# Shaping a nanobody against an NlpC/P60 family protein

A loop tryptophan marks this site on an NlpC/P60 family protein from Bacillota. Nearby lie a helical stretch rich in acidic side chains and a loop containing two consecutive glycines. The binder is a 113-residue nanobody, numbered sequentially along its chain.

Target: MEKMTENMIHWAESKLGSTEYAGWCLSFIEDALEISNGIEIFGGDSAKESCEMYYDAIQTGVPERGAFVFYDCLCPSENGPVGWGHCGISLGDGRVIHAWDIVRIDDYLAIEKLTALTGDHPKYLGWVALERVLSQKPIM

Starting nanobody: QVQLQESGGGLVQAGGSLRLSCAASGNIYRIYRMGWYRQAPGKEREFVAAIRHTGYARYADSVKGRFTISRDNAKNTVYLQMNSLKPEDTAVYYCASSRGKYWGQGTQVTVSS

Predicted complex (target, then binder):
Amino acid sequence: MEKMTENMIHWAESKLGSTEYAGWCLSFIEDALEISNGIEIFGGDSAKESCEMYYDAIQTGVPERGAFVFYDCLCPSENGPVGWGHCGISLGDGRVIHAWDIVRIDDYLAIEKLTALTGDHPKYLGWVALERVLSQKPIM
Amino acid sequence: QVQLQESGGGLVQAGGSLRLSCAASGNIYRIYRMGWYRQAPGKEREFVAAIRHTGYARYADSVKGRFTISRDNAKNTVYLQMNSLKPEDTAVYYCASSRGKYWGQGTQVTVSS
């Protein structure tokens, strides 16, 4: 578990400053876990859907290192604002690495001060341990 | 609602090639990941390959170097080029989006020795 966590975080940190994942926050954190470790994980199509899938294990407070961290947020879409949410990976010290306009590191509560193109701000929902993410089965 | 339709399966001799296609239709906005899984009789469904919206691809170890996944976002279609086929590749191949949120009906691939 600790090696998988460090692989994921090192991969994520290698993307700092990149615009490759702008608007694709869930893709960023799932790619970080999957690519760095050569595995397949299961989640939704958005941060909101993934948060709903893992909700049985959501926790509040300061996220543990390697946790997936979730926020409510209205995001821009071709059909108007959509509640796709926002997400990132906890560094374990209150910091979160996430893809906003660029891949960046922010305090997990300072993320609530960011302004989406919709004018909305992320609202912290909590975090899910990496063990729970890894345990998710395919939806049939 | 998303619908996935596979095509391109069939019977082929060992060492041969096939190209599978998966066309997505319906409410397909925000599907950033599509992939292929396969299931042989009496076995669990297993991961074969996946491709992200960015074009990033990942493969199961058993197919690396032989299979290539690609994506045409304009057509909402994903392809699996299967080369150097082996009898062990015989299975029903399923297209999936959102890692199993949406599944196709499957297409049979049979590799004869």
């Amino acid at each position: 578990m600790e090696k998988m966590t460090e692989n994921m975080i090192h991969w994520a940190e290698s993307k700092l400053g990149s615009t490759e994942y702008a608007g694709w926050c869930l893709s960023f954190i799932e790619d970080a876990l999957e690519i760095s470790n050569g595995i397949e994980i299961f989640g939704g199509d958005s941060a909101k859907e993934s948060c709903e899938m893992y909700y049985d294990a959501i926790q509040t407070g300061v996220p543990e290192r390697g946790a997936f961290v979730f926020y409510d947020c209205l995001c821009p879409s071709e059909n108007g604002p959509v509640g796709w949410g926002h997400c990132g990976i906890s560094l374990g010290d209150g910091r979160v690495i996430h893809a906003w306009d660029i891949v960046r590191i922010d305090d997990y509560l300072a993320i609530e001060k960011l302004t989406a193109l919709t004018g909305d701000h992320p609202k912290y929902l909590g975090w899910v341990a990496l063990e729970r993410v890894l345990s998710q089965k395919p939806i049939m | 609602q998303v619908q996935l339709q596979e095509s391109g399966g069939g019977l082929v001799q060992a060492g041969g090639s096939l190209r599978l296609s998966c066309a997505a239709s319906g409410n397909i906005y925000r599907i950033y990941r599509m992939g292929w899984y396969r299931q042989a009789p009496g076995k669990e469904r297993e991961f074969v390959a996946a491709i992200r919206h960015t074009g990033y691809a990942r493969y199961a170890d058993s197919v690396k170097g032989r299979f290539t996944i690609s994506r045409d976002n304009a057509k909402n279609t994903v392809y699996l080029q299967m080369n150097s086929l082996k009898p062990e590749d015989t299975a029903v191949y399923y297209c999936a989006s959102s890692r199993g949120k949406y599944w196709g009906q499957g297409t049979q691939v049979t590799v004869s020795s």

All structures and binding effects here are computed estimates that only experiments could confirm. Each round makes swaps in the parent sequence, meaning the best design so far, and is compared with it.

## CDR1, CDR2 and the acidic patch

Round 1. The binder's Arg33 (CDR1) forms a salt bridge with target Glu34, and its Tyr56 (CDR2) rests on target Ile35. Does R33M/Y56V improve predicted binding?

Result: No, it makes predicted binding worse. The variant has no reliable placement on the target. Losing a charge and shrinking a hydrophobic contact could each contribute. The parent sequence stays.

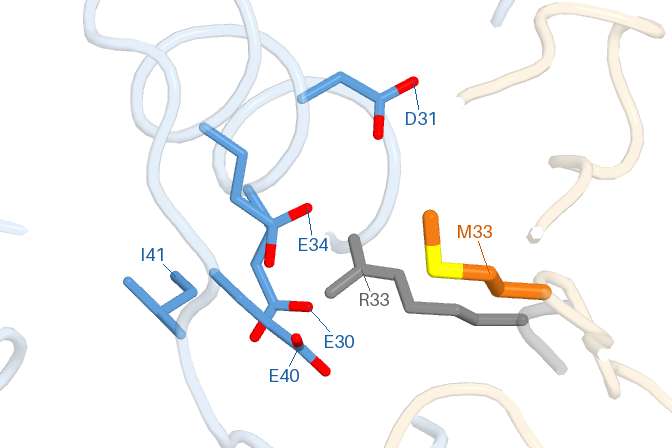
R33M near target Glu30, Asp31 and Glu34, with the old side chain gray, the new one orange and target residues blue. The close-ups each come from a single predicted structure, whose polar contacts are dashed; the description keeps to bonds found in a majority of the models.

Round 2. In CDR2, Arg52 pairs with target Asp31 and Glu34, while Arg58 lies against target Ile39 and pairs with Glu40. Would R52L/R58K leave predicted binding unaffected?

Result: No, predicted binding drops, and both swaps are discarded. The binding position becomes uncertain. Leucine cannot form salt bridges and lysine offers fewer hydrogen bonds than arginine, so either may be responsible.

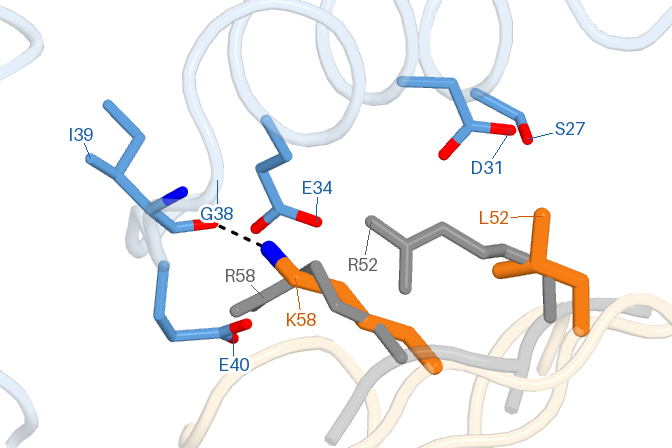
R52L/R58K beside target Asp31, Glu34, Ile39 and Glu40.

Round 3. Binder Arg52 bridges target Asp31 and Glu34, and Lys101 in CDR3 pairs with target Glu49. After R52K/K101W, does predicted binding go down?

Result: Yes, it goes down, with no dependable model of the complex. Charge alone may be insufficient at position 52, or the loss of charge at 101 may be the cause. Neither swap is kept.

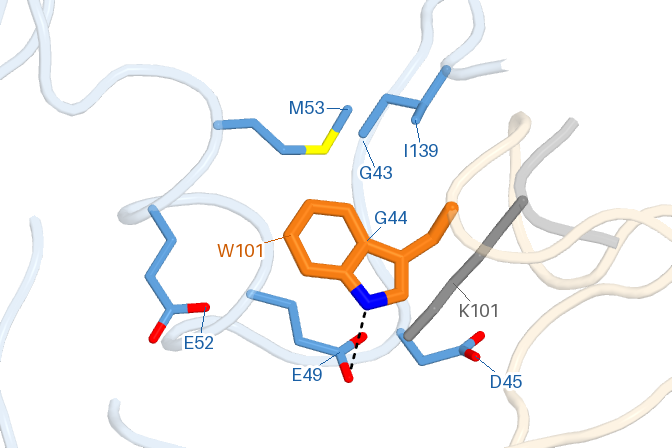
K101W near target Asp45, Glu49 and Ile139.

Round 4. The binder's Tyr32 (CDR1) nestles against target Trp24, Leu26, Ser27 and Asp45 and hydrogen-bonds to Glu30; its Tyr56 touches target Ile35. True or false: with Y32I/Y56R, the binder is predicted to bind less well than the parent sequence.

Result: False; it is predicted to bind better, and both swaps carry forward. Ile32 keeps the packing without the hydrogen bond, and Arg56 still touches Ile35, although binder Phe47 and Arg99 let go of target Glu40. The contacts do not explain the gain, but added positive charge plausibly suits this acidic surface.

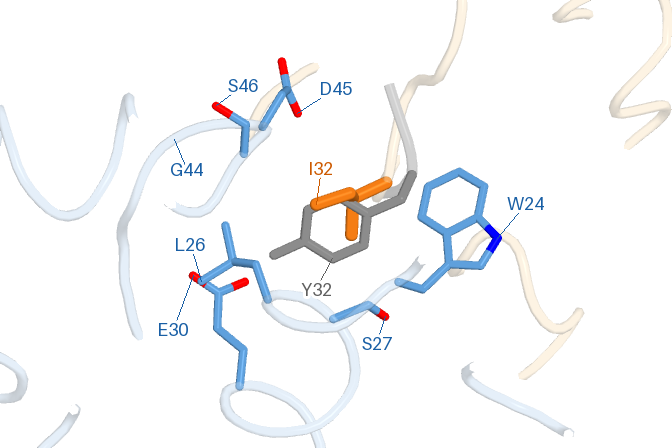
Y32I among target Trp24, Leu26, Ser27, Glu30 and Asp45.

## The tryptophans and the glycine loop

Round 5. Binder Arg30 (CDR1) lies against target Trp24 and Trp84 and hydrogen-bonds to the Gly23 backbone. Binder Lys101 now only grazes target Glu49 and Ile139. Is the target expected to be bound less tightly after R30L/K101R?

Result: Yes, much less tightly in the prediction, and no clear binding position emerges. Position 30 is the likelier cause, since leucine gives up both reach and a hydrogen bond, but the pair cannot be separated. The parent sequence stands.

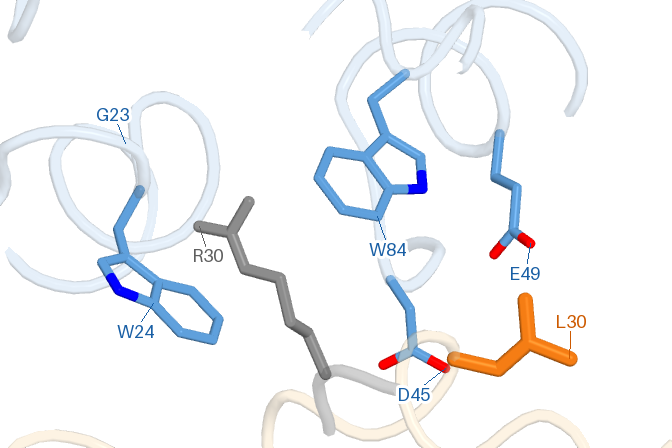
R30L, with the variant laid onto the earlier design's pose, near target Gly23, Trp24 and Trp84.

Round 6. Binder Arg30 contacts target Gly23, Trp24 and Trp84, and binder Arg56 rests on target Ile35. Does R30H/R56W improve predicted binding?

Result: No, predicted binding worsens and the placement is unreliable. Trading away two positive charges may be costly near so many carboxylates. Both arginines remain.

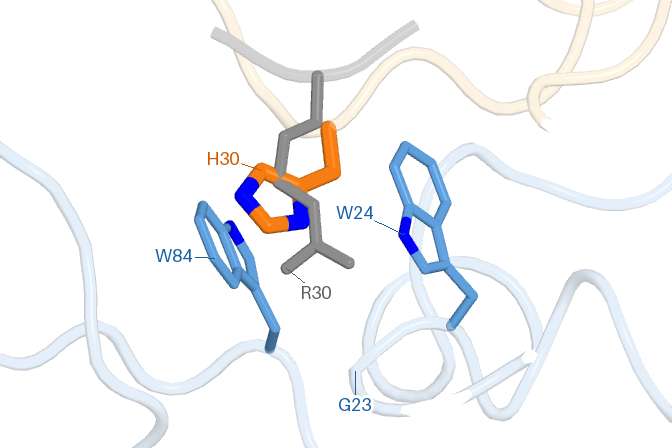
R30H beside target Gly23, Trp24 and Trp84.

Round 7. The binder's Tyr29 (CDR1) has no consistent contact, while its Arg99 (CDR3) pairs with target Glu30 and leans on Phe42. Is it true that Y29T/R99E would leave predicted binding unaffected?

Result: No, predicted binding rises, giving a new parent sequence. Thr29 brushes target Trp24, and Glu99 stays on Phe42. Binder Arg33 leaves target Glu34 for Glu30 and the backbone of Gly43 and Gly44. Removing Arg99 may free that spot, which would explain why an acid is tolerated here.

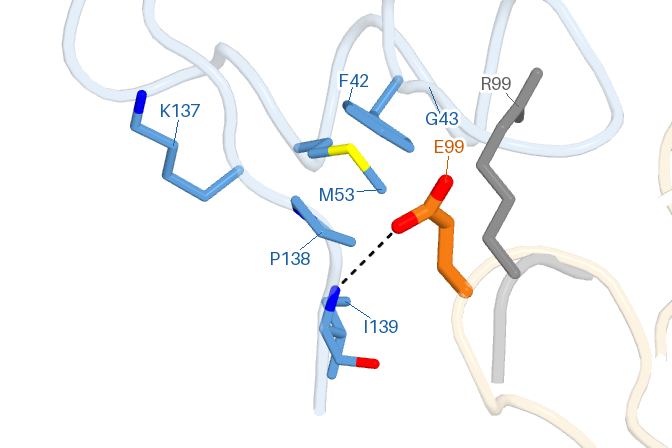
R99E, with the old binder laid onto the new pose, near target Phe42, Gly43 and Met53.

Round 8. Binder Arg30 still sits against target Trp24 and Trp84, and Ser98 (CDR3) hydrogen-bonds to target Asp45. After R30W/S98R, does predicted binding go down?

Result: Yes, it falls sharply, and the pair is dropped. With no trustworthy model of the complex, there are no contacts to explain why. Two larger side chains may be hard to accommodate among these particular neighbors.

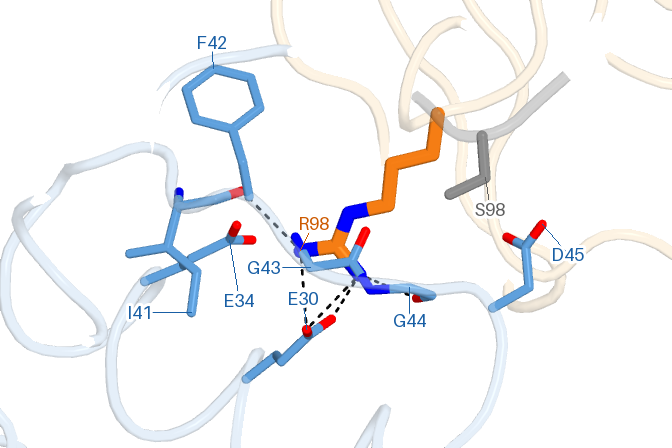
S98R near target Glu30, Phe42, Gly43, Gly44 and Asp45.

Round 9. The binder's Ser98 bonds to target Asp45, and its Glu99 leans on target Phe42. True or false: with S98R/E99T, predicted binding falls below that of the parent sequence.

Result: False; predicted binding improves, and both swaps are kept. The nanobody shifts. Arg98 pairs with target Glu30, lies against Phe42 and hydrogen-bonds to the Gly43 and Gly44 backbone, while Thr99 and Ser97 bond to target Asp45. Backbone carbonyls suit arginine's hydrogen-bond donors, and threonine avoids repelling Asp45. The contrast with round 8 suggests that Arg98 depends on the residues at 99 or 30.

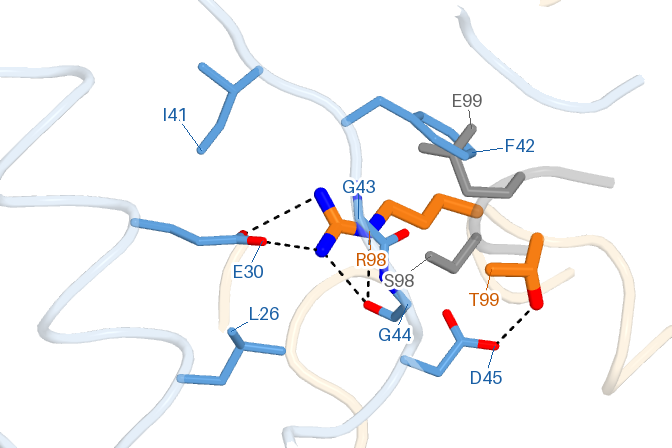
S98R/E99T beside target Glu30, Phe42, Gly43, Gly44 and Asp45.

Round 10. Binder Arg30 touches target Gly23, Trp24 and Trp84, whereas Gly100 (CDR3) makes no lasting contact. Is the target expected to be bound less tightly after R30W/G100F?

Result: No, more tightly in the prediction, so the pair joins the parent sequence. Trp30 packs against target Asp45 and Trp84, and Phe100 just reaches Met140. Binder Ile32 gains a backbone-to-backbone hydrogen bond with target Asp45, and binder Asn27 meets Glu78, though Arg33 loses its bridges to target Glu30 and Glu34. The broad ring may seat CDR1 better now that CDR3 differs from round 8, but Phe100 could also contribute.

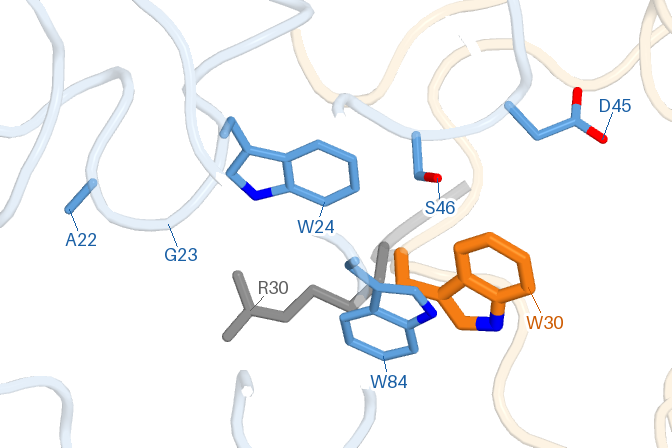
R30W among target Trp24, Asp45, Ser46 and Trp84.

## Where CDR1 and CDR3 meet the site

Round 11. Binder Thr29 skims target Trp24, and binder Arg98 links target Glu30 to the glycine loop. Does T29K/R98K improve predicted binding?

Result: No, it makes predicted binding far worse, with no convincing placement. Lysine probably cannot reproduce arginine's spread of hydrogen bonds at 98, though Lys29 may share the blame. Both swaps are set aside.

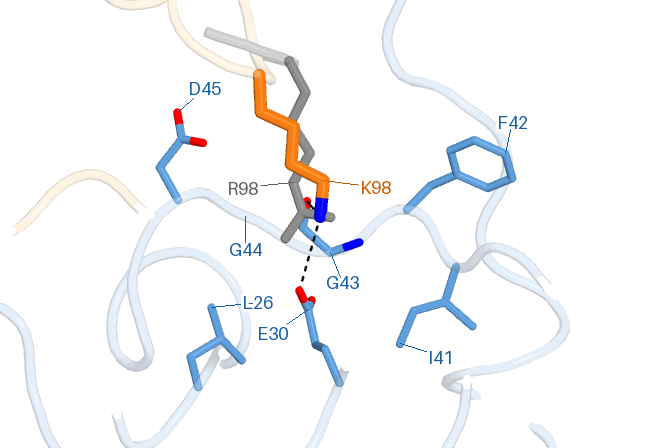
R98K near target Glu30, Phe42, Gly43 and Gly44.

Round 12. Binder Thr29 makes only glancing contact with target Trp24. Would T29Y leave predicted binding unaffected?

Result: No, predicted binding rises, and the swap is adopted. The restored Tyr29 now packs against Trp24, likely because the nanobody has shifted since round 7. Binder Arg58 also gains a salt bridge with target Glu34, while binder His53 leaves Tyr21. As the only change, tyrosine earns the credit.

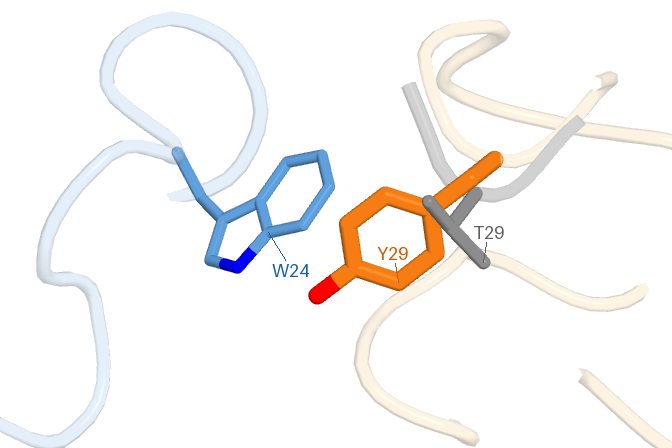
T29Y beside target Trp24.

Round 13. The binder's Arg33 now pairs with target Glu40, and its Ser97 (CDR3) hydrogen-bonds to target Asp45. After R33K/S97T, does predicted binding go down?

Result: Yes, it goes down, so the parent sequence is unchanged. Lys33 and Thr97 keep those interactions, but binder Ile31 stops touching target Asp45, and the backbone hydrogen bonds from Ile32 to Asp45 and from Asn27 to target Glu78 disappear. Even conservative swaps can apparently unsettle CDR1.

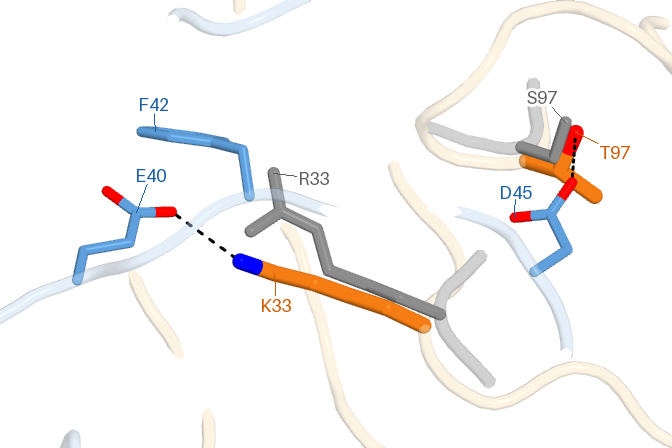
R33K/S97T near target Glu40, Phe42 and Asp45.

Round 14. Binder Trp30 covers target Asp45, Ser46 and Trp84. Binder Arg56 now pairs with target Asp31 and Glu34 as well as touching Ile35. True or false: with W30S/R56Y, predicted binding is weaker than for the parent sequence.

Result: True, it is predicted to bind much less well, and neither swap survives. Ser30 touches only Trp84, and Tyr56 finds no steady partner. Binder Arg33 trades target Glu40 for Glu30 and Glu34, which evidently does not make up for the lost packing and charge.

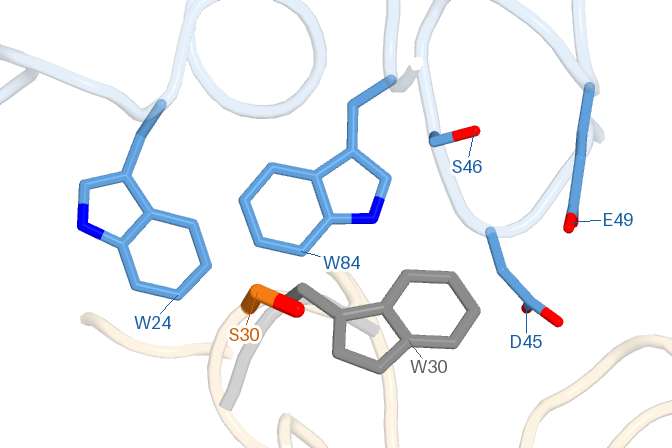
W30S near target Asp45, Ser46 and Trp84.

Round 15. Binder Arg98 engages target Glu30, Phe42 and the Gly43 and Gly44 backbone. Is the target expected to be bound less tightly after R98W?

Result: Yes, far less tightly in the prediction, and Arg98 stays. Trp98 retains only the Phe42 contact, and the binder's backbone hydrogen bonds to target Asp45 and Glu78 are lost. This lone swap suggests that bulk cannot replace arginine's charge and hydrogen bonding here.

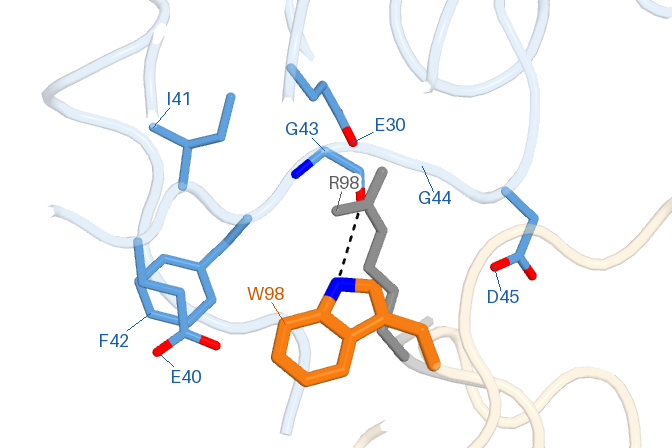
R98W beside target Glu30, Phe42, Gly43 and Gly44.

## What this target wants

The best design comes from round 12 and differs from the start by R30W/Y32I/Y56R/S98R/R99T/G100F. It is predicted to bind far better, with a confidently modelled interface.

Final nanobody: QVQLQESGGGLVQAGGSLRLSCAASGNIYWIIRMGWYRQAPGKEREFVAAIRHTGRARYADSVKGRFTISRDNAKNTVYLQMNSLKPEDTAVYYCASRTFKYWGQGTQVTVSS

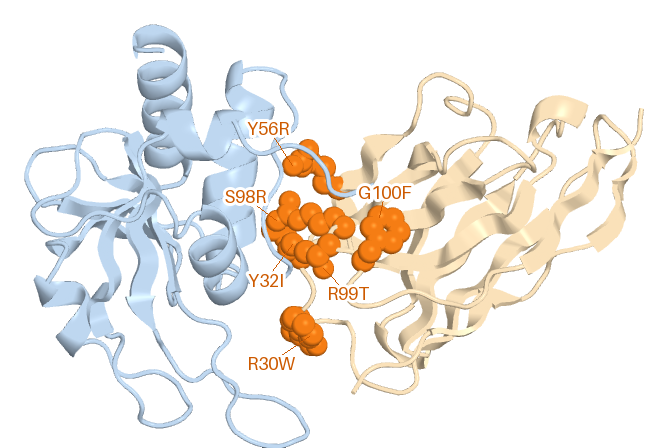
The whole final complex, with the target pale blue, the binder pale orange and side chains that differ from the start as orange spheres.

The predictions favor arginine at binder position 98, joining target Glu30 to the glycine loop, flanked by small polar Ser97 and Thr99 that bond to target Asp45. In CDR1 they favor aromatic Tyr29 against target Trp24, Trp30 against Trp84, and hydrophobic Ile32 against Leu26. Arginines at binder positions 33, 52, 56 and 58 meet the target's acidic Glu30, Asp31, Glu34 and Glu40. Single swaps directly support Tyr29 and Arg98; the other preferences rest on paired swaps and modelled contacts.

The predictions argue against replacing those arginines with uncharged residues, treating lysine as their equivalent, shrinking Trp30, or disturbing the CDR1 backbone beside target Asp45. They also favor judging each swap in context, since a side chain that fits poorly in one parent sequence can suit another.